# Reading antibody replacements against an Elusimicrobiota response regulatory domain-containing protein

The target, a response regulatory domain-containing protein from unclassified Elusimicrobiota: MPKRDIILVEDDHLVGEIARDILTGAGYSVTWVQHPCEAVAAVKKAHPRLVITDLMMPGISGLDLCKALSADPDLKGLKIMVMSAKNFEIERRRAQMFGAAHFLPKPFTEACLLKAVKDLLHGPAAHPH

The starting antibody Fv (H: marks heavy-chain residues, L: light-chain residues and no prefix the target's, each chain numbered sequentially): VH: QVQLQQSDAELVKPGASVKISCKASGYDFTSSAMHWVKQKPEQGLEWIGYIHPLYDYIKYNEKFKGKATLTADKSSSTAYMQLNSLTSEDSAVYFCKMSKRFYWGQGTTLTVSS VL: DIVMTQSQKFMSTSLGNRVSVTCKASQNVRSYLAWFQQKPGQSPKTLIYSATTRQSGVPDRFTGSGSGTDFTLTINNVQSEDLAEYFCQQYNSSPYTFGGGTKLEIK

This is the structural model for those sequences.
């Protein structure tokens, strides 16, 4: 099974298009999952380094996704970034409780998205135990 | 409902520039990208690019880089496409198209004639 | 660039028949494919997006199927108002290319 750098979970076609274009333009391999109900299966199949998910989605929320991914022992080391509008602060805190490592406010710039991804994947966060 | 109203047909001389407008109503203009599409008789449809008004992000088909310039005015909910250095090859109908739900404008006919 | 091929440029049928318009992508476009209808002198109208999802207001006699590289628009119970040209477009990868179109005539 081909490994991916990033699984992008975004039901909004427009945001998903922009995020994927930015990330692939920077050299990341990206699978964009537009239907949130398919996200857990896609992550387990591809074993990405990073999941980027919208917080507020119809059906399965980004919170539900964070819970499911954090509970899976096969996904140790997976990093989760949540994209969120600024008026969802309570949901952001809940996602953090379920292992979200970073929050990217919407609307985001290309520079902000790339910096957040670089910091999560290539930053000095790999502390020796 | 969603409506995309484009500016009137244009008759222009070679070498000139033209700016075509697409005024959006019936949805939040910033919630969707606006695409532009060229249609010549017998040549089908060509995608020119899109602009996202909220993210200020523009993507061009490489074929149209330098020919087309996309802009948007959030306050008037209007997207614009400027075409430069016009030749007879630019004579076509140009459509705006909403990225979300794929609604189309009525088209703007551009005729480049000496 | 991903080439979208509609191998039949013209199709002719009778009222009430079933017709299938095909579209083939040169690369995997997953389900990021749309179908448009364009009647003479009019702008395109979206019928199907995401390969299979019918646009609001489109009759259920229009159905989309397929994924990956092979896609089909099926028109059941063809009506006189279905006289049009039908285009596919992929939006998996920029540039978002269109098929060459299929003109449907009704005898």
């Amino acid at each position: 099974m081909p490994k991916r750098d990033i699984i992008l979970v975004e039901d909004d076609h427009l945001v998903g298009e922009i995020a994927r274009d930015i990330l692939t333009g920077a050299g990341y391999s990206v699978t964009w999952v537009q239907h949130p109900c398919e996200a857990v299966a896609a992550v387990k199949k591809a074993h990405p380094r990073l999941v980027i998910t919208d917080l507020m989605m119809p059906g399965i929320s980004g919170l539900d996704l964070c819970k499911a991914l954090s509970a899976d022992p096969d996904l140790k080391g997976l990093k989760i970034m949540v994209m969120s509008a600024k008026n969802f602060e309570i949901e952001r805190r809940r996602a953090q409780m379920f292992g979200a490592a970073h929050f990217l406010p919407k609307p985001f710039t290309e520079a902000c998205l790339l910096k957040a991804v670089k910091d999560l994947l290539h930053g000095p966060a790999a502390h020796p135990h | 409902q969603v409506q995309l109203q484009q500016s009137d047909a244009e008759l222009v001389k070679p070498g000139a520039s033209v700016k075509i407008s697409c005024k959006a109503s019936g949805y939040d203009f910033t919630s969707s990208a606006m695409h532009w599409v060229k249609q010549k008789p017998e040549q089908g449809l060509e995608w020119i690019g899109y602009i996202h008004p909220l993210y200020d992000y523009i993507k061009y088909n490489e074929k149209f880089k330098g020919k087309a310039t996309l802009t948007a005015d959030k306050s008037s909910s209007t997207a614009y496409m400027q075409l430069n250095s016009l030749t007879s090859e630019d004579s076509a109908v140009y459509f705006c198209k909403m990225s979300k739900r794929f609604y189309w404008g009525q088209g703007t006919t551009l005729t480049v004639s000496s | 660039d991903i080439v979208m091929t509609q191998s039949q440029k013209f199709m002719s049928t009778s009222l009430g028949n079933r017709v299938s318009v095909t579209c083939k992508a040169s690369q995997n476009v997953r389900s990021y494919l749309a179908w448009f209808q364009q009647k003479p002198g009019q702008s395109p109208k979206t019928l199907i997006y995401s390969a299979t999802t019918r646009q609001s207001g489109v009759p259920d006699r229009f159905t989309g199927s397929g994924s990956g590289t092979d896609f089909t628009l099926t028109i059941n119970n063809v009506q006189s108002e279905d006289l049009a040209e039908y285009f596919c477009q992929q939006y998996n990868s920029s540039p978002y290319t269109f098929g060459g179109g299929t003109k449907l005539e009704i005898k």

All structures and binding effects here are computed, and only experiments could confirm them.

## Design 1: glutamate in place of H:Ser99

Q: The starting Fv is the first baseline, or best design so far. Its H:Ser99, in CDR-H3, only grazes Leu14 and Glu17. How does glutamate here affect the predicted favourability of binding?

A: It goes up, making this the baseline. H:Glu99 rests against Leu14, while H:Tyr50 gains a hydrogen bond to Glu17 and H:Tyr57 one to Asp21. The longer side chain may help the whole interface settle differently.

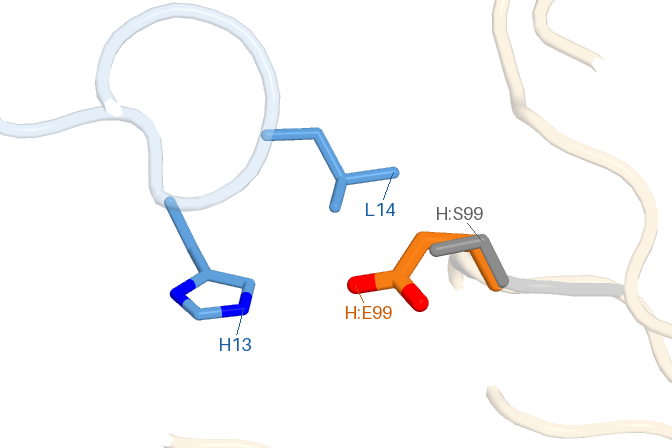
Glutamate in place of H:Ser99 near His13 and Leu14, with the old binder laid onto the new pose (old side chain gray, new orange, target residues blue). Here and below, any dashes link polar atoms that lie close in one sampled model; the text goes by what most predictions agree on, which may be fewer bonds.

## Design 2: lysine in place of L:Tyr96

Q: L:Tyr96, in CDR-L3, hydrogen-bonds to Glu17. Assume lysine is introduced. Is binding predicted to drop?

A: No, it is predicted to rise, and the lysine stays. It only brushes His13, Leu14 and Glu17, but L:Ser94 picks up a hydrogen bond to Glu17. A positive charge near that carboxylate probably helps.

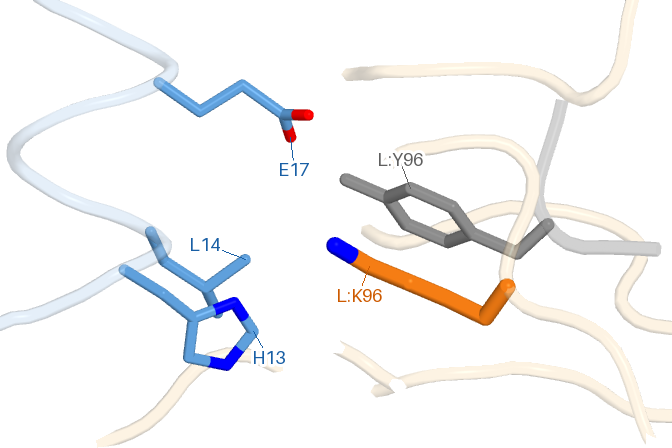
Lysine in place of L:Tyr96, with His13, Leu14 and Glu17.

## Design 3: asparagine in place of H:Tyr55

Q: H:Tyr55, in CDR-H2, nestles against Val15, Ile18, Pro107 and Phe108. Is the asparagine variant predicted to bind worse than the baseline?

A: Yes, far worse, and the complex can no longer be modelled reliably. A small polar amide probably cannot cover this hydrophobic patch as the ring does.

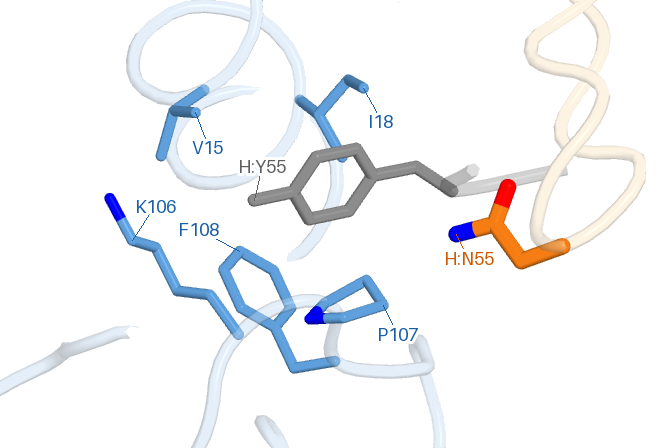
Asparagine in place of H:Tyr55, with Val15, Ile18, Lys106, Pro107 and Phe108.

## Design 4: tyrosine in place of H:Glu99

Q: In the current baseline, H:Glu99 hydrogen-bonds to His13 and lies against it and Leu14. What does tyrosine do to the predicted favourability of binding?

A: It goes down, so glutamate remains. Tyrosine makes the same contacts, but the hydrogen bonds from H:Tyr50 to Glu17 and H:Tyr57 to Asp21 disappear. The bulky ring may shift the partners out of register.

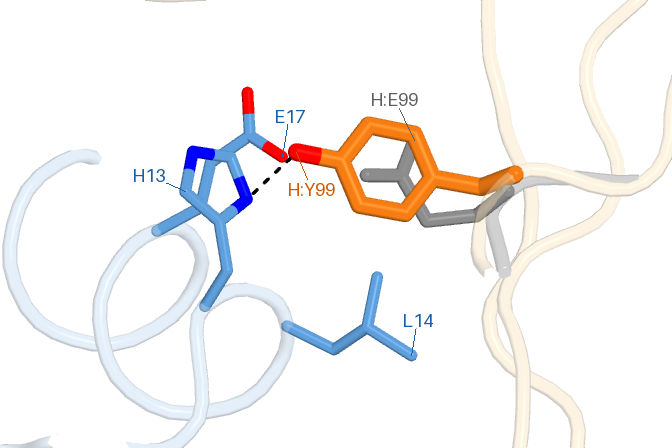
Tyrosine in place of H:Glu99 near His13, Leu14 and Glu17, with the old binder laid onto the new pose.

## Design 5: glycine in place of H:Tyr57, aspartate in place of L:Lys96

Q: H:Tyr57, in CDR-H2, leans on Ile18 and hydrogen-bonds to Asp21, while L:Lys96 skims His13, Leu14 and Glu17. With both replaced, is binding predicted to drop?

A: Yes, steeply, leaving no dependable pose, so neither is kept. Glycine removes the side chain entirely, and aspartate could repel Glu17. Either or both may be responsible.

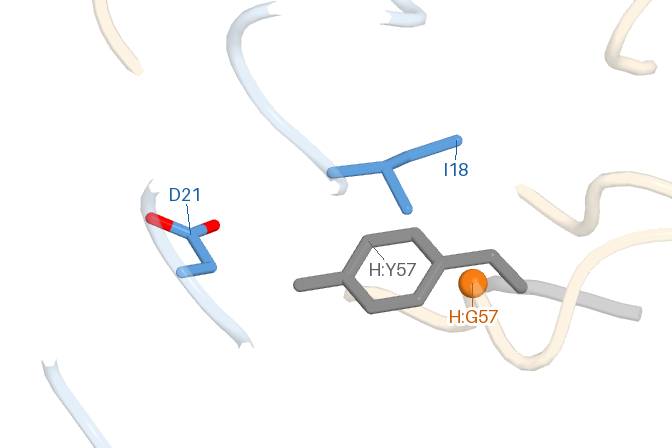
Glycine in place of H:Tyr57, with Ile18 and Asp21.

## Design 6: phenylalanine in place of L:Arg30, glutamine in place of L:Tyr91

Q: L:Arg30, in CDR-L1, touches His35. L:Tyr91, in CDR-L3, lies against His13 and hydrogen-bonds to it through the backbone. Is this double variant predicted to bind worse than the baseline?

A: No, they are comparable, and the baseline stands. L:Phe30 still touches His35. L:Gln91 loses the ring contact but keeps the backbone bond, which needs no particular side chain and may explain the tolerance.

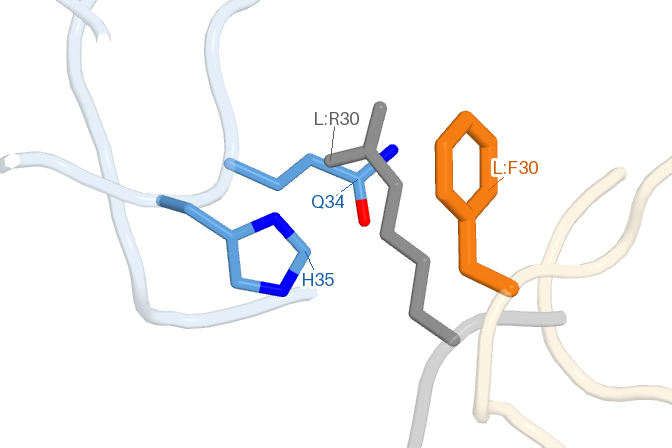
Phenylalanine in place of L:Arg30, with Gln34 and His35.

## Design 7: tryptophan in place of H:Tyr57, methionine in place of L:Tyr91

Q: H:Tyr57 engages Ile18 and Asp21, and L:Tyr91 engages His13. How does this pair of replacements affect the predicted favourability of binding?

A: It falls sharply, with no trustworthy pose, and both tyrosines stay. Tryptophan is larger and lacks the hydroxyl that suits Asp21. Since position 91 accepts glutamine in design 6, tryptophan is the likelier cause, though it is not tested alone.

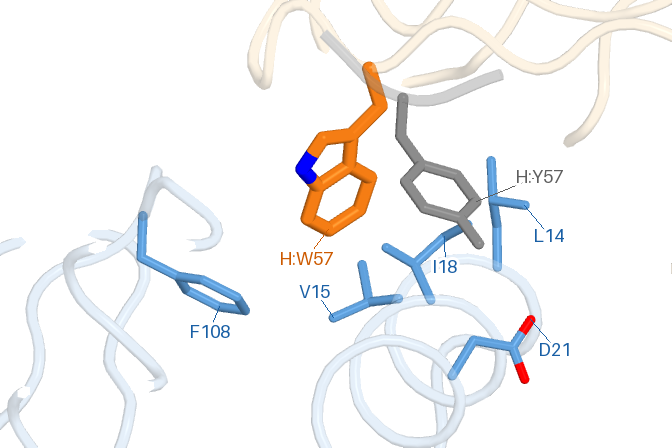
Tryptophan in place of H:Tyr57, with Leu14, Val15, Ile18, Asp21 and Phe108.

## Design 8: leucine in place of H:Tyr50

Q: H:Tyr50, in CDR-H2, sits against Leu14 and hydrogen-bonds to Glu17. Suppose leucine takes over. Is binding predicted to drop?

A: Yes, it is predicted to drop, so tyrosine is retained. Leucine hardly reaches Leu14 and offers Glu17 no hydrogen bond. The site seems to need both the ring's reach and its polar tip.

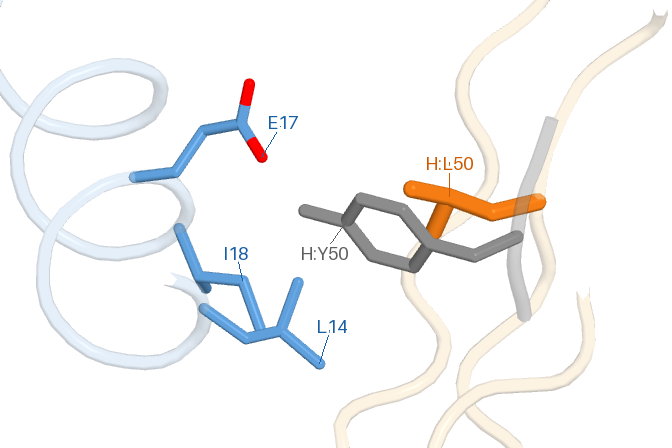
Leucine in place of H:Tyr50, with Leu14, Glu17 and Ile18.

## Design 9: histidine in place of L:Asn92

Q: L:Asn92, in CDR-L3, has only slight contact with Gln34. Is the histidine variant predicted to bind worse than the baseline?

A: No, about equally well, and it is not adopted. L:His92 does hydrogen-bond to Gln34, but such a bond may do little more than replace one to water.

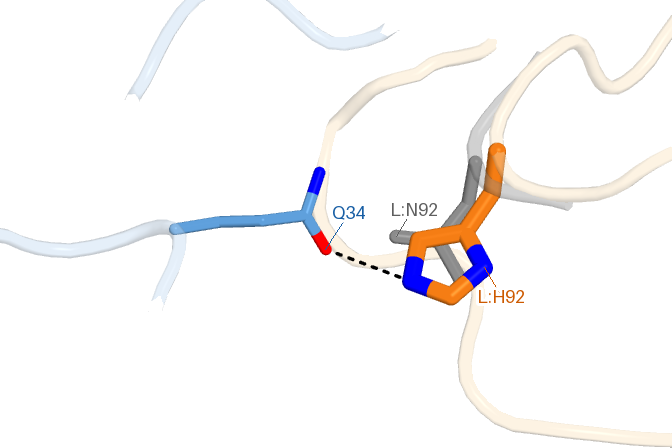
Histidine in place of L:Asn92, with Gln34.

## Design 10: tyrosine in place of H:His52

Q: H:His52, in CDR-H2, touches Ile18. How is the predicted favourability of binding affected by tyrosine?

A: It goes up, giving a new baseline. H:Tyr52 spans Leu14 as well as Ile18. A larger, less polar ring probably covers this hydrophobic face of the helix more fully.

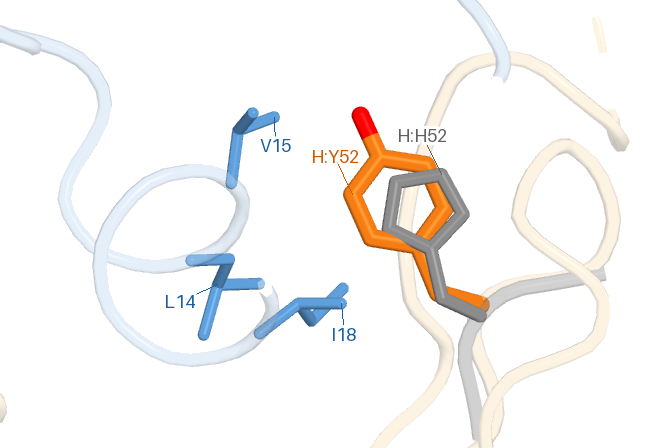
Tyrosine in place of H:His52, with Leu14, Val15 and Ile18.

## Design 11: phenylalanine in place of H:Tyr52

Q: Assume phenylalanine replaces that tyrosine over Leu14 and Ile18. Is binding predicted to drop?

A: No, it is predicted to stay level, and the baseline keeps tyrosine. Phenylalanine makes the same contacts, suggesting that the ring matters here and the hydroxyl is dispensable.

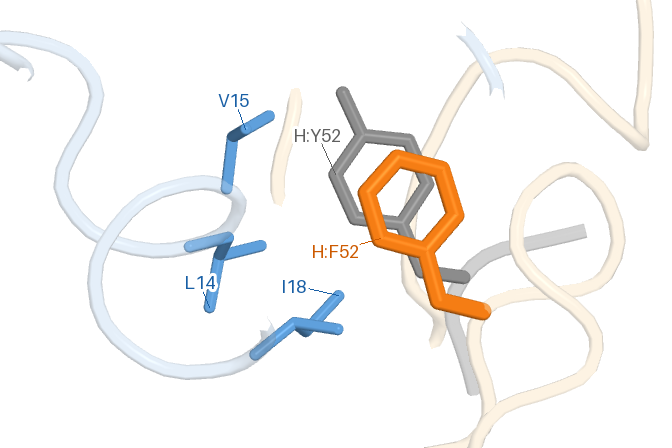
Phenylalanine in place of H:Tyr52, with Leu14, Val15 and Ile18.

## Design 12: lysine in place of L:Arg30, histidine in place of L:Ser94

Q: L:Arg30 touches His35, and L:Ser94, in CDR-L3, hydrogen-bonds to Glu17 through side chain and backbone. Is the variant with both replacements predicted to bind worse?

A: Yes, worse, so both are discarded. L:Lys30 merely grazes Gln34. L:His94 lies against Glu17 but hydrogen-bonds to Asp21 instead, and H:Glu99 loses its bond to His13. Losing serine's hold on Glu17 is a plausible cause, but the replacements cannot be separated here.

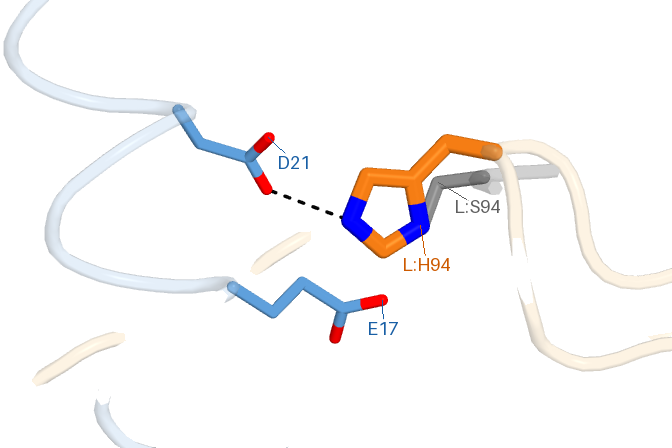
Histidine in place of L:Ser94 near Glu17 and Asp21, with the old binder laid onto the new pose.

## Design 13: valine in place of H:Leu54, asparagine in place of L:Ser93

Q: H:Leu54, in CDR-H2, rests on Pro107, while L:Ser93, in CDR-L3, brushes Glu17. What do the two replacements do to the predicted favourability of binding?

A: It goes up, and both enter the baseline. H:Val54 still meets Pro107, and L:Asn93 makes no lasting target contact, so their own contacts do not explain the gain. Elsewhere, L:Arg30 bonds to the Asp11 backbone, and L:Lys96 trades a salt bridge it has by now formed with Glu17 for a hydrogen bond to His13. Neither replacement can be credited alone.

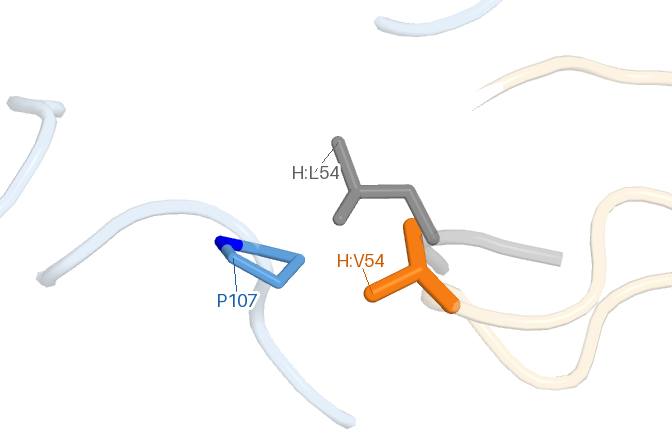
Valine in place of H:Leu54, with Pro107.

## Design 14: isoleucine in place of L:Ser94

Q: L:Ser94 hydrogen-bonds to Glu17. If isoleucine is introduced, is binding predicted to drop?

A: Yes, a great deal, so serine stays. Isoleucine presses against Glu17 without bonding to it, probably crowding a charge that it cannot satisfy. L:Lys96 regains its salt bridge to Glu17, but that is evidently not enough.

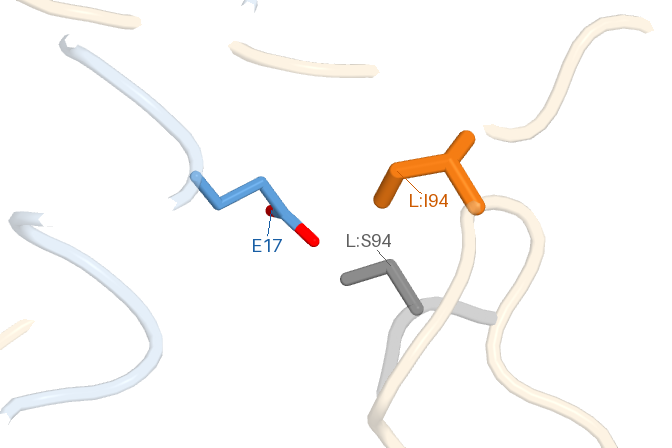
Isoleucine in place of L:Ser94, with Glu17.

## Design 15: leucine in place of H:Tyr57

Q: H:Tyr57 now lies against Ile18 and Asp21 and hydrogen-bonds to the latter. Is the leucine variant predicted to bind worse than the baseline?

A: Yes, far worse, and it is set aside. Leucine keeps Ile18 but loses Asp21, and H:Tyr50 loses its bond to Glu17. Like the glycine and tryptophan designs, this suggests that the position needs tyrosine's particular size and hydroxyl.

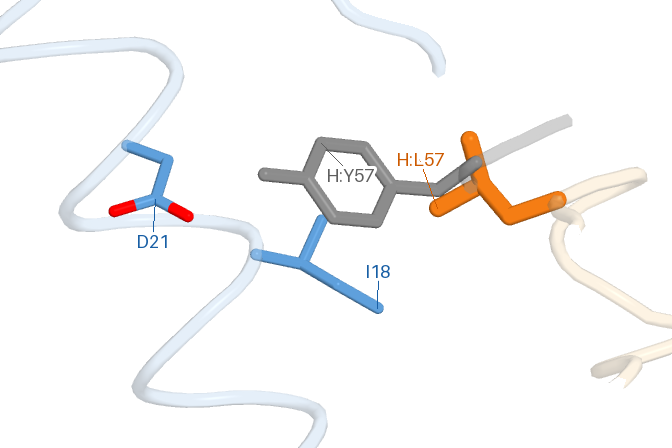
Leucine in place of H:Tyr57, with Ile18 and Asp21.

## What this target wants from a binder

The best design overall is design 13, which carries H:Tyr52, H:Val54, H:Glu99, L:Asn93 and L:Lys96. It has a confidently modelled interface and is predicted to bind far better than the start.

Its sequence: VH: QVQLQQSDAELVKPGASVKISCKASGYDFTSSAMHWVKQKPEQGLEWIGYIYPVYDYIKYNEKFKGKATLTADKSSSTAYMQLNSLTSEDSAVYFCKMEKRFYWGQGTTLTVSS VL: DIVMTQSQKFMSTSLGNRVSVTCKASQNVRSYLAWFQQKPGQSPKTLIYSATTRQSGVPDRFTGSGSGTDFTLTINNVQSEDLAEYFCQQYNNSPKTFGGGTKLEIK

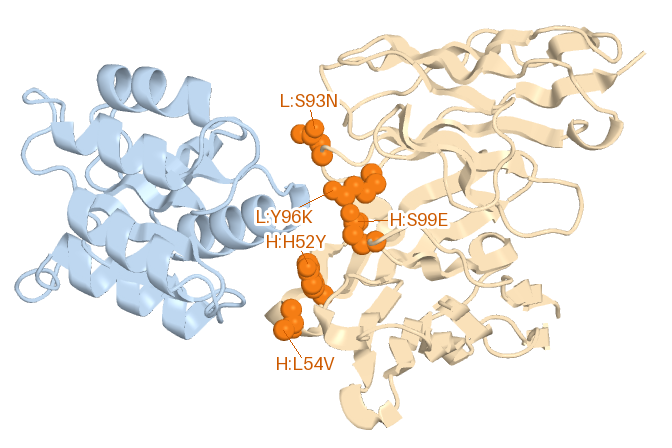
The whole final complex, with the target pale blue, the binder pale orange and side chains that differ from the start as orange spheres.

The predictions favor aromatic rings over the target's hydrophobic surface: H:Tyr55 on Val15, Ile18, Pro107 and Phe108, and tyrosine or phenylalanine at H:52 on Leu14 and Ile18. They favor hydroxyls for the neighbouring acids, with H:Tyr50 and L:Ser94 bonding to Glu17 and H:Tyr57 to Asp21. Near His13, they prefer glutamate at H:99 to serine or tyrosine, and lysine at L:96 to tyrosine. Positions L:30, L:91 and L:92 appear more forgiving.

They argue against a small polar residue at H:55, a bulky ring at H:99, and above all against trading the hydroxyl-bearing partners of Glu17 and Asp21 for purely hydrophobic side chains.